Engineer: The target is bacterial peptide deformylase, which removes the formyl group from newly made proteins, and the binder is a nanobody.

Target sequence: MAILAISKLGNPILRQKAVPLTPAEIKKASFQQLIDDMFETMYDEPGIGLAAPQVGRSQQLVVMDCPGEGGFPKTVLINPTIQFYGPEQVEGWEGCLSVDGLRGKVTRPSTVRVTGLDRNAKPFDFEASGLYAVCIQHELDHLIGKLFIDRMTDFSTLTQMDEFQKYWQKEPASVI

Starting nanobody: EVQLVESGGGLVQAGGSLRLSCVASGITISDYIFAWYRQPPGNERDWVATIFPGSTHYADSVKGRFTVSRDNAKNTLYLQMNSLEPEDTATYYCWDKFFEIWGQGTLVTVSS

The two are predicted to dock like this:
């Protein structure tokens, strides 16, 4: 497995609409290798989610993993679509592997229903809540050229990591 | 203030074992994502392992030889290193994902 380079804020690929995949493309060994390389890259950073544009591939592919209490299972999302946003909102701190050294508070629906294809090109349709729902929305935004900074409504919370460590250490955790 | 303090480094012969500790303060290890990194002399920092509340993931170079564990009561992470090779010589750091805080590191030297 390979560690892939992360595209950083300012790279145009982060602002493009990613291309959907066909089942035939998904089943290719090279695409399955990309999925595995993205998981390894995500663990290496580390992160809990990673979208293909962040590794220089303008494709509709997301990998996610954060097992344990309050987390979510290992997940692959291909050609994903949010079909429903729940009515309740949650605010949390977000960061992004592509937006170095910055944190910000983002408010998002706390429940989503998402459809798409898994890594075997099989359809899925499930409801997610909590951190799972937040992470799905964060990662799917990458597929339409959006970053967490585009979802912020109170820019006074946009914070450099050194200042975040200094002034916000007592806030409950909410990871990318 | 969040602090991470590594200990347990030292000189060990190839094929030997060593256990590193990372004592956390100001952060609860059961609630956060942590990682072990190492920096070989004169080289860039390499990922070793990532510790989630419910799983661990290892770099290919250490799989089957290194094991991460945590003791929540002592707020301490451990890195058990077995079958050590000279290539494992490095300063080992623990790191927390949320605040991106590094420890000072502990030096491991594996002699041939």
């Amino acid at each position: 497995m390979a560690i892939l380079a992360i595209s950083k804020l300012g790279n145009p690929i982060l602002r493009q609409k990613a291309v959907p995949l066909t089942p035939a493309e998904i089943k290719k060994a090279s695409f399955q290798q990309l999925i595995d390389d993205m998981f390894e890259t995500m663990y290496d950073e580390p992160g809990i989610g990673l979208a293909a544009p962040q590794v220089g591939r303008s494709q509709q592919l997301v990998v996610m993993d954060c097992p344990g209490e309050g987390g979510f299972p290992k997940t692959v999302l291909i050609n994903p679509t949010i079909q429903f946003y729940g009515p309740e909102q949650v605010e949390g701190w977000e960061g992004c592997l592509s937006v170095d050294g910055l944190r910000g508070k983002v408010t998002r629906p706390s429940t989503v229903r998402v459809t798409g294809l898994d890594r075997n090109a099989k359809p899925f349709d499930f409801e997610a809540s909590g951190l799972y729902a937040v992470c799905i929305q964060h990662e799917l935004d990458h597929l339409i050229g959006k970053l967490f900074i585009d979802r912020m409504t109170d820019f006074s919370t946009l914070t450099q990591m050194d200042e975040f460590q200094k002034y916000w250490q007592k806030e409950p955790a909410s990871v990318i | 203030e969040v602090q991470l303090v590594e200990s347990g480094g030292g000189l060990v012969q190839a094929g030997g074992s060593l256990r590193l500790s990372c004592v956390a303060s100001g952060i609860t290890i059961s609630d956060y994502i942590f990682a072990w990194y190492r920096q070989p002399p004169g080289n860039e920092r390499d990922w070793v392992a990532t510790i989630f509340p419910g799983s661990t993931h290892y770099a290919d170079s250490v799989k089957g030889r290194f094991t991460v564990s945590r003791d929540n009561a002592k707020n301490t992470l451990y890195l058990q290193m077995n079958s050590l090779e000279p290539e494992d010589t490095a300063t080992y750091y623990c790191w927390d994902k949320f605040f991106e805080i590094w420890g000072q590191g502990t030096l491991v030297t594996v002699s041939s």

Where is the site?

Analyst: It spans the target's helix and loop around Y43 to G47, the loop around P67, strand residue R103, and the C-terminal helix and tail from M161 onward. All structures and binding effects here are a prediction model's plausible guesses, not measurements. Numbering runs sequentially along each chain, without an antibody scheme.

Engineer: What does Y32F do in the binder's CDR1?

Analyst: It is predicted to weaken binding relative to the starting design. Y32 rests against target A173, while the mutant has no reliable placement. Only a hydroxyl is removed, and that contact doesn't explain why it matters.

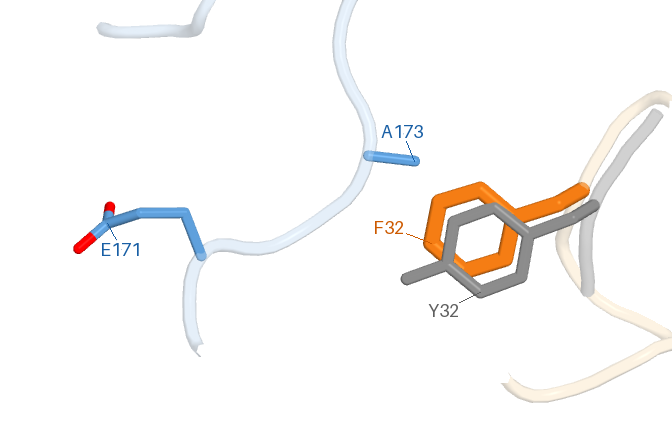
Y32F near target E171 and A173, with the old side chain gray, the new one orange and target residues blue. These views use one predicted model apiece and draw its polar contacts as dashes; the description keeps to bonds found in a majority of the models.

Engineer: And P53T, in CDR2?

Analyst: Predicted affinity is about the same, so the starting design remains the running best. Proline only grazes target P67, whereas threonine hydrogen-bonds to its backbone. Meanwhile, binder F98 loses contact with target A173, perhaps offsetting the gain.

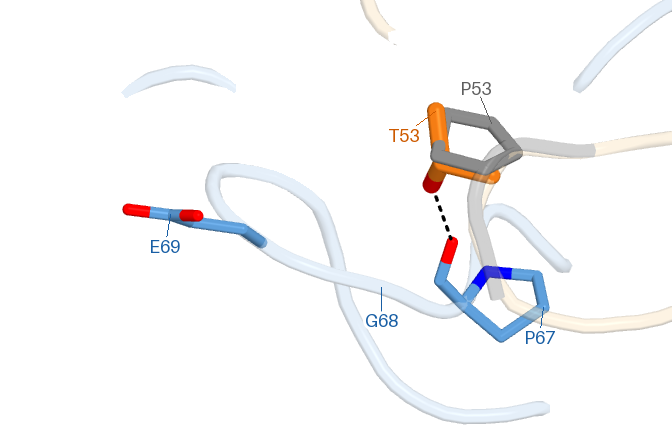
P53T with target P67, G68 and E69.

Engineer: What about A35Y, in CDR1?

Analyst: It underperforms badly in silico. A35 has no steady contact with the target, and the mutant's pose is uncertain. There may simply be no room for so large a ring.

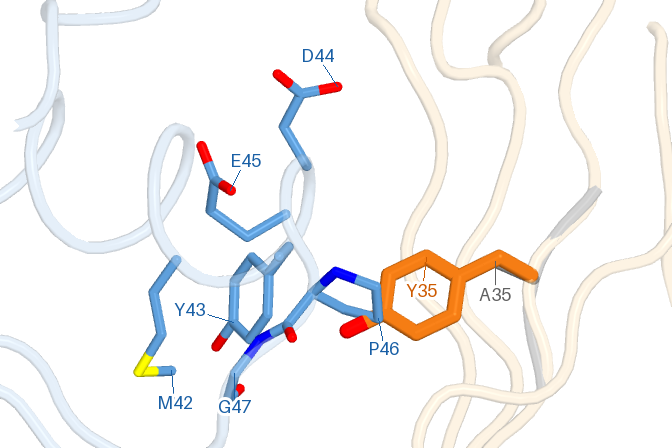
A35Y laid onto the earlier design's pose, with target M42 through G47.

Engineer: How does F52H fare in CDR2?

Analyst: Predicted affinity decreases sharply. F52 nestles against target Y43, C66 and P67, and with histidine no dependable pose emerges. A smaller, more polar ring probably covers this largely nonpolar patch poorly.

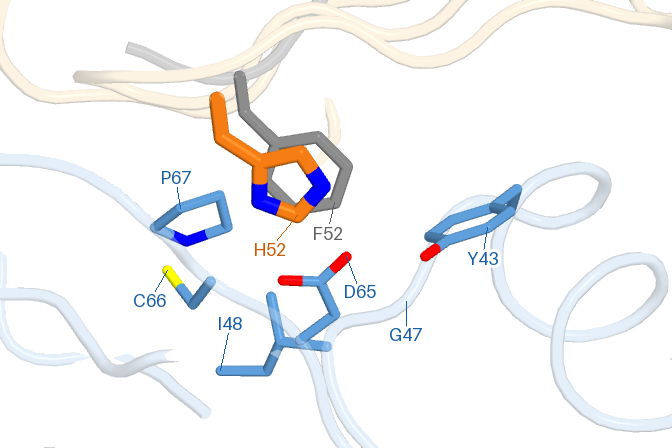
F52H with target Y43, C66 and P67.

Engineer: What happens with E100D, in CDR3?

Analyst: It is predicted to impair binding severely. E100 forms a salt bridge with target R103 and lies against M161; the mutant cannot be placed reliably. Aspartate keeps the charge but is one carbon shorter, which suggests that reach matters.

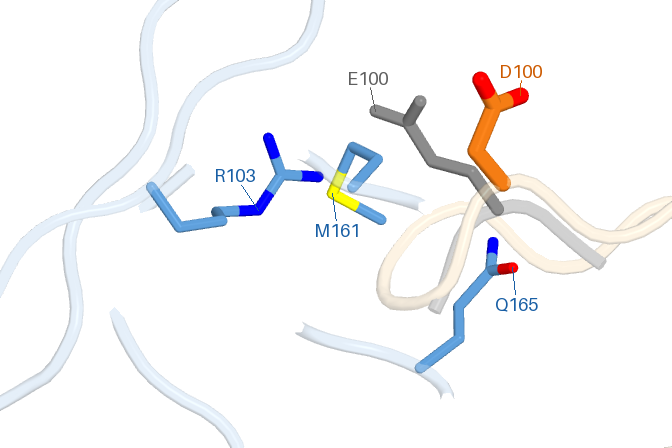
E100D with target R103, M161 and Q165.

Engineer: And H57L, in CDR2?

Analyst: This mutant underperforms the running best by a wide margin in silico. H57 leans on target Y43, while leucine leaves the binding geometry unresolved. A flat, polar ring may suit that tyrosine better than a branched aliphatic chain.

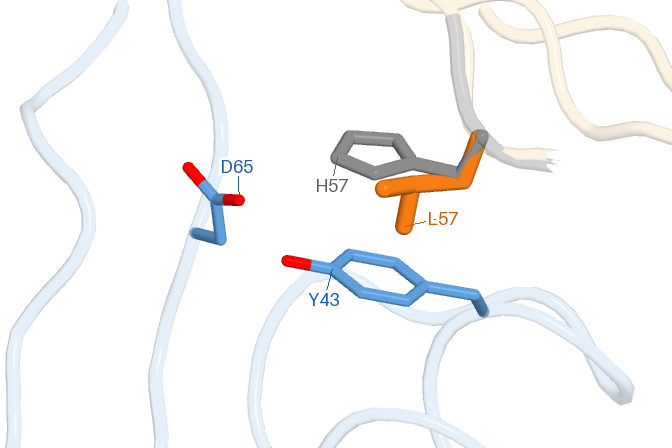
H57L laid onto the earlier design's pose, with target Y43 and D65.

Engineer: What does F99D do in CDR3?

Analyst: It is predicted to weaken binding greatly. F99 lies across target F164, Q165 and Q169, and its backbone hydrogen-bonds to Q165. The mutant has no trustworthy pose, plausibly because a short, charged group gives up nonpolar contact and is costly to bury.

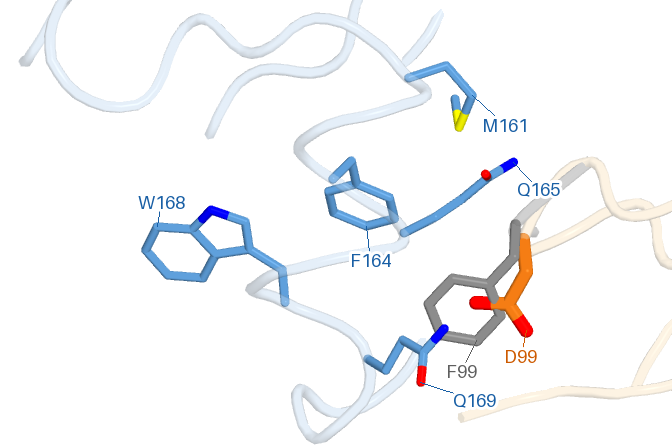
F99D laid onto the earlier design's pose, with target F164, Q165 and Q169.

Engineer: How about E100L, in the same loop?

Analyst: Predicted affinity decreases steeply, and the complex is poorly defined. Leucine might still touch target M161, but it cannot replace glutamate's salt bridge to R103. Together with E100D, this suggests the position needs both charge and length.

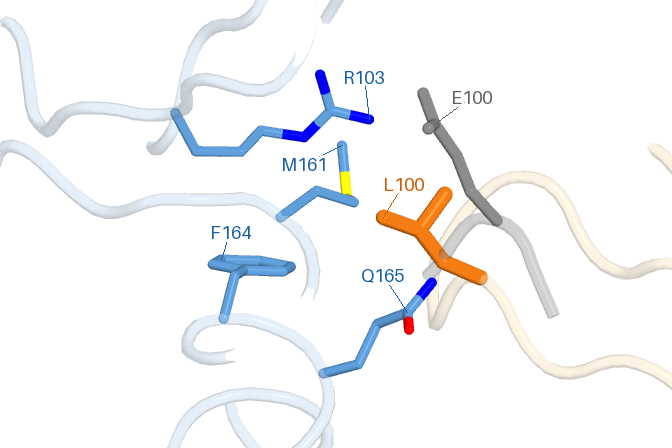
E100L with target R103, M161, F164 and Q165.

Engineer: And F98M, also in CDR3?

Analyst: It is predicted to improve binding and becomes the running best. The backbone hydrogen bond to target R103 and the contact with A173 persist, while the side chain trades target F164 for V175. Flexible methionine may fit the target's tail better than a rigid ring.

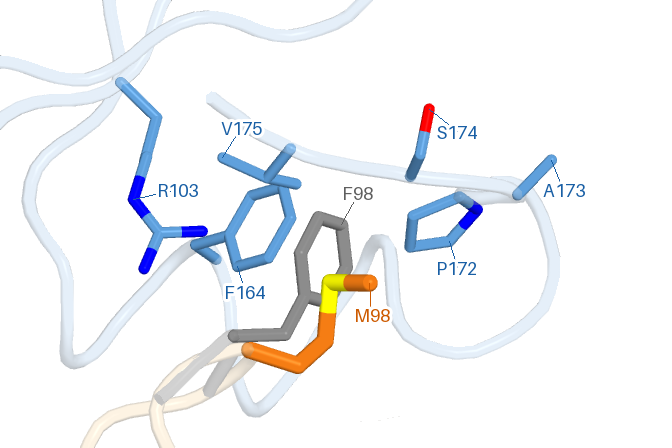
F98M with target R103, F164, A173 and V175.

Engineer: What does F99M do next door, on top of that?

Analyst: Predicted affinity increases, so this change is carried forward with F98M. Like phenylalanine, methionine touches target F164, Q165 and Q169 and keeps the backbone hydrogen bond to Q165, so the contacts don't explain the gain. Set beside F99D, it suggests a need for nonpolar bulk, though not necessarily a ring.

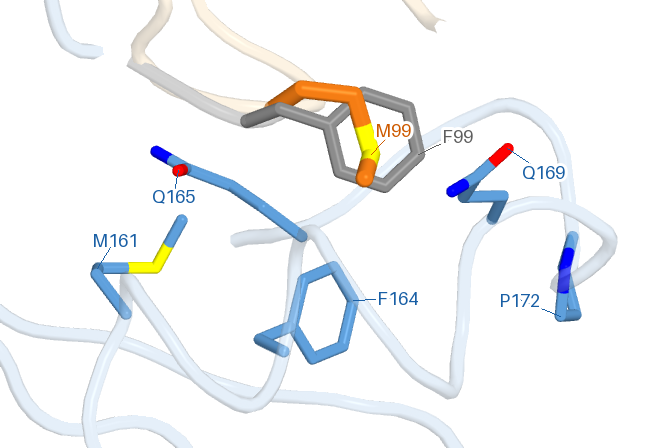
F99M with target F164, Q165 and Q169.

Engineer: What about K97D, in CDR3?

Analyst: It underperforms heavily in silico. K97 hydrogen-bonds to the backbone of target P46, and its own backbone bonds to target R103. The mutant's placement is unclear, but aspartate cannot donate a hydrogen bond to a carbonyl as lysine can, which may account for the loss.

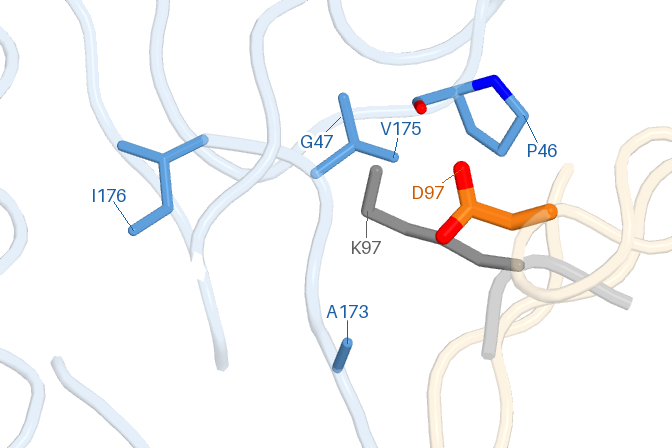
K97D with target P46, G47 and I176.

Engineer: Back in CDR2, how does G54D fare?

Analyst: It is predicted to impair binding greatly. G54 makes a backbone-to-backbone hydrogen bond with target P67, and no convincing pose appears with aspartate. A side chain may crowd this close approach or disfavor the turn that glycine allows.

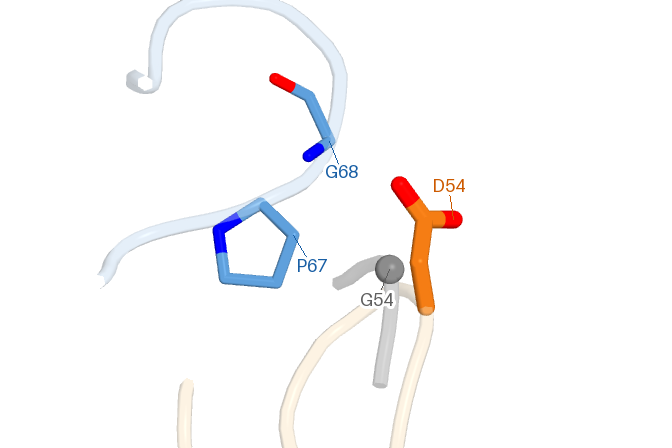
G54D with target P67 and G68.

Engineer: And P53G, just before it?

Analyst: Predicted affinity decreases drastically, leaving the pose in doubt. P53 only brushes target P67 and G68, so direct contacts explain little. Since threonine is tolerated in the starting design, glycine may make the loop too floppy.

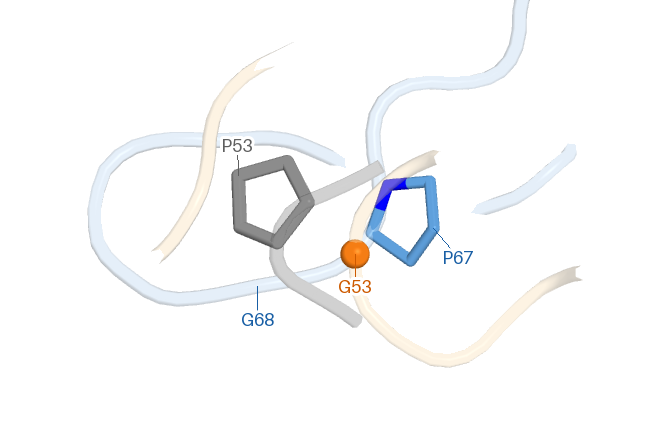
P53G with target P67 and G68.

Engineer: What does F52Y do in that loop?

Analyst: It is predicted to strengthen binding greatly, and joins F98M+F99M in the running best. The ring still meets target Y43 and C66, and tyrosine adds a hydrogen bond to the backbone of G47. It leaves target P67, which binder S55 now touches. Unlike histidine, tyrosine presumably preserves the larger ring's packing while bringing a donor within reach of the backbone.

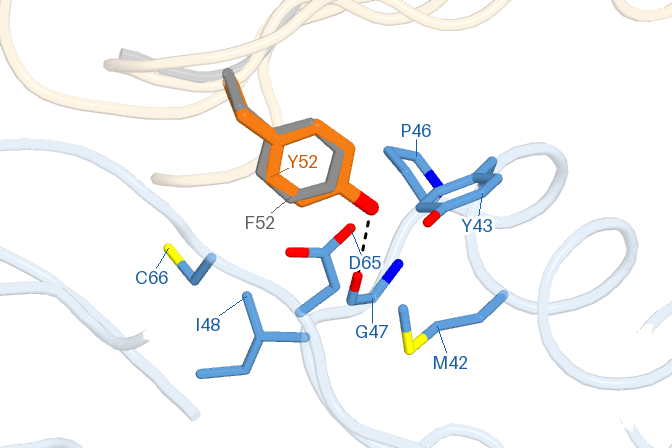
F52Y with target Y43, G47 and C66.

Engineer: How about W95M, at the base of CDR3?

Analyst: That mutant underperforms by far in silico. W95 presses against target P46, whereas methionine scarcely reaches E45 and P46. Binder Y32 also loses its contact with target S174 and its hydrogen bond to the V175 backbone, and binder D60 loses its bond to the target's M1 backbone. The broad indole may brace the wider interface.

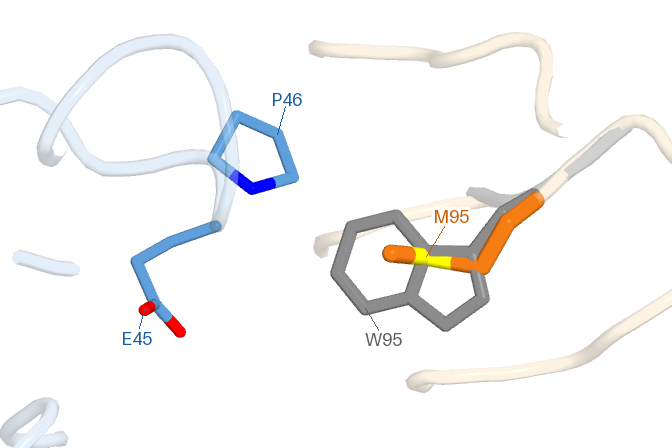
W95M with target E45 and P46.

Engineer: And G54R, in CDR2?

Analyst: It is predicted to weaken binding severely. Glycine's backbone pairs with that of target P67, while arginine yields no credible arrangement. With both charges faring poorly, the likelier problem is having a side chain here at all.

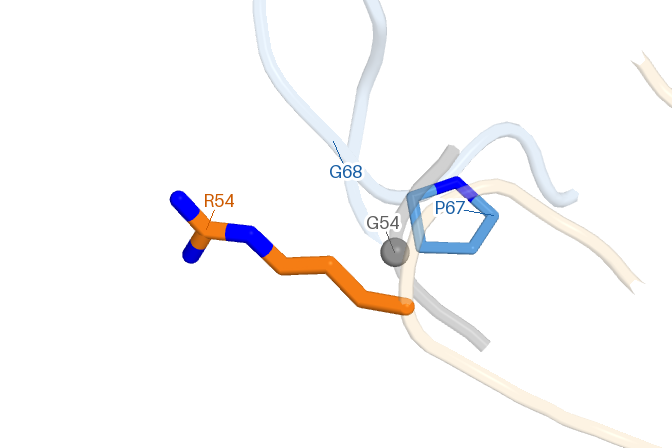
G54R with target P67 and G68.

Engineer: Which design is best overall?

Analyst: F52Y+F98M+F99M, which far outperforms the starting design in silico and has a confidently predicted interface.

Final sequence: EVQLVESGGGLVQAGGSLRLSCVASGITISDYIFAWYRQPPGNERDWVATIYPGSTHYADSVKGRFTVSRDNAKNTLYLQMNSLEPEDTATYYCWDKMMEIWGQGTLVTVSS

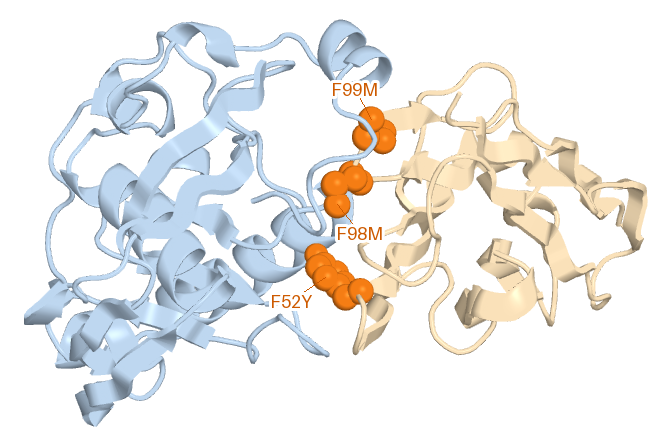
The whole final complex, with the target pale blue, the binder pale orange and the F52Y+F98M+F99M side chains as orange spheres.

Engineer: So what does this target want from a binder?

Analyst: The predictions favor aromatic packing and hydrogen bonds to the backbone around target Y43 to G47. On the binder, that means tyrosine at 52, histidine at 57, tryptophan at 95 and lysine at 97. Binder I33, Y37, W47 and T50 also contact this stretch, though no mutant tests them.

Against the target's C-terminal helix and tail, they favor flexible, nonpolar methionines at binder 98 and 99, and tyrosine at 32. Glutamate at binder 100 appears to supply the charge and reach for target R103, and glycine at 54 the close approach to target P67.

They disfavor bulk at binder 35, glycine at 53, charged side chains at 54, and aspartate at 97, 99 or 100. Nor is one nonpolar or aromatic group as good as another: phenylalanine at 32, histidine at 52, leucine at 57 and methionine at 95 are all predicted to impair binding.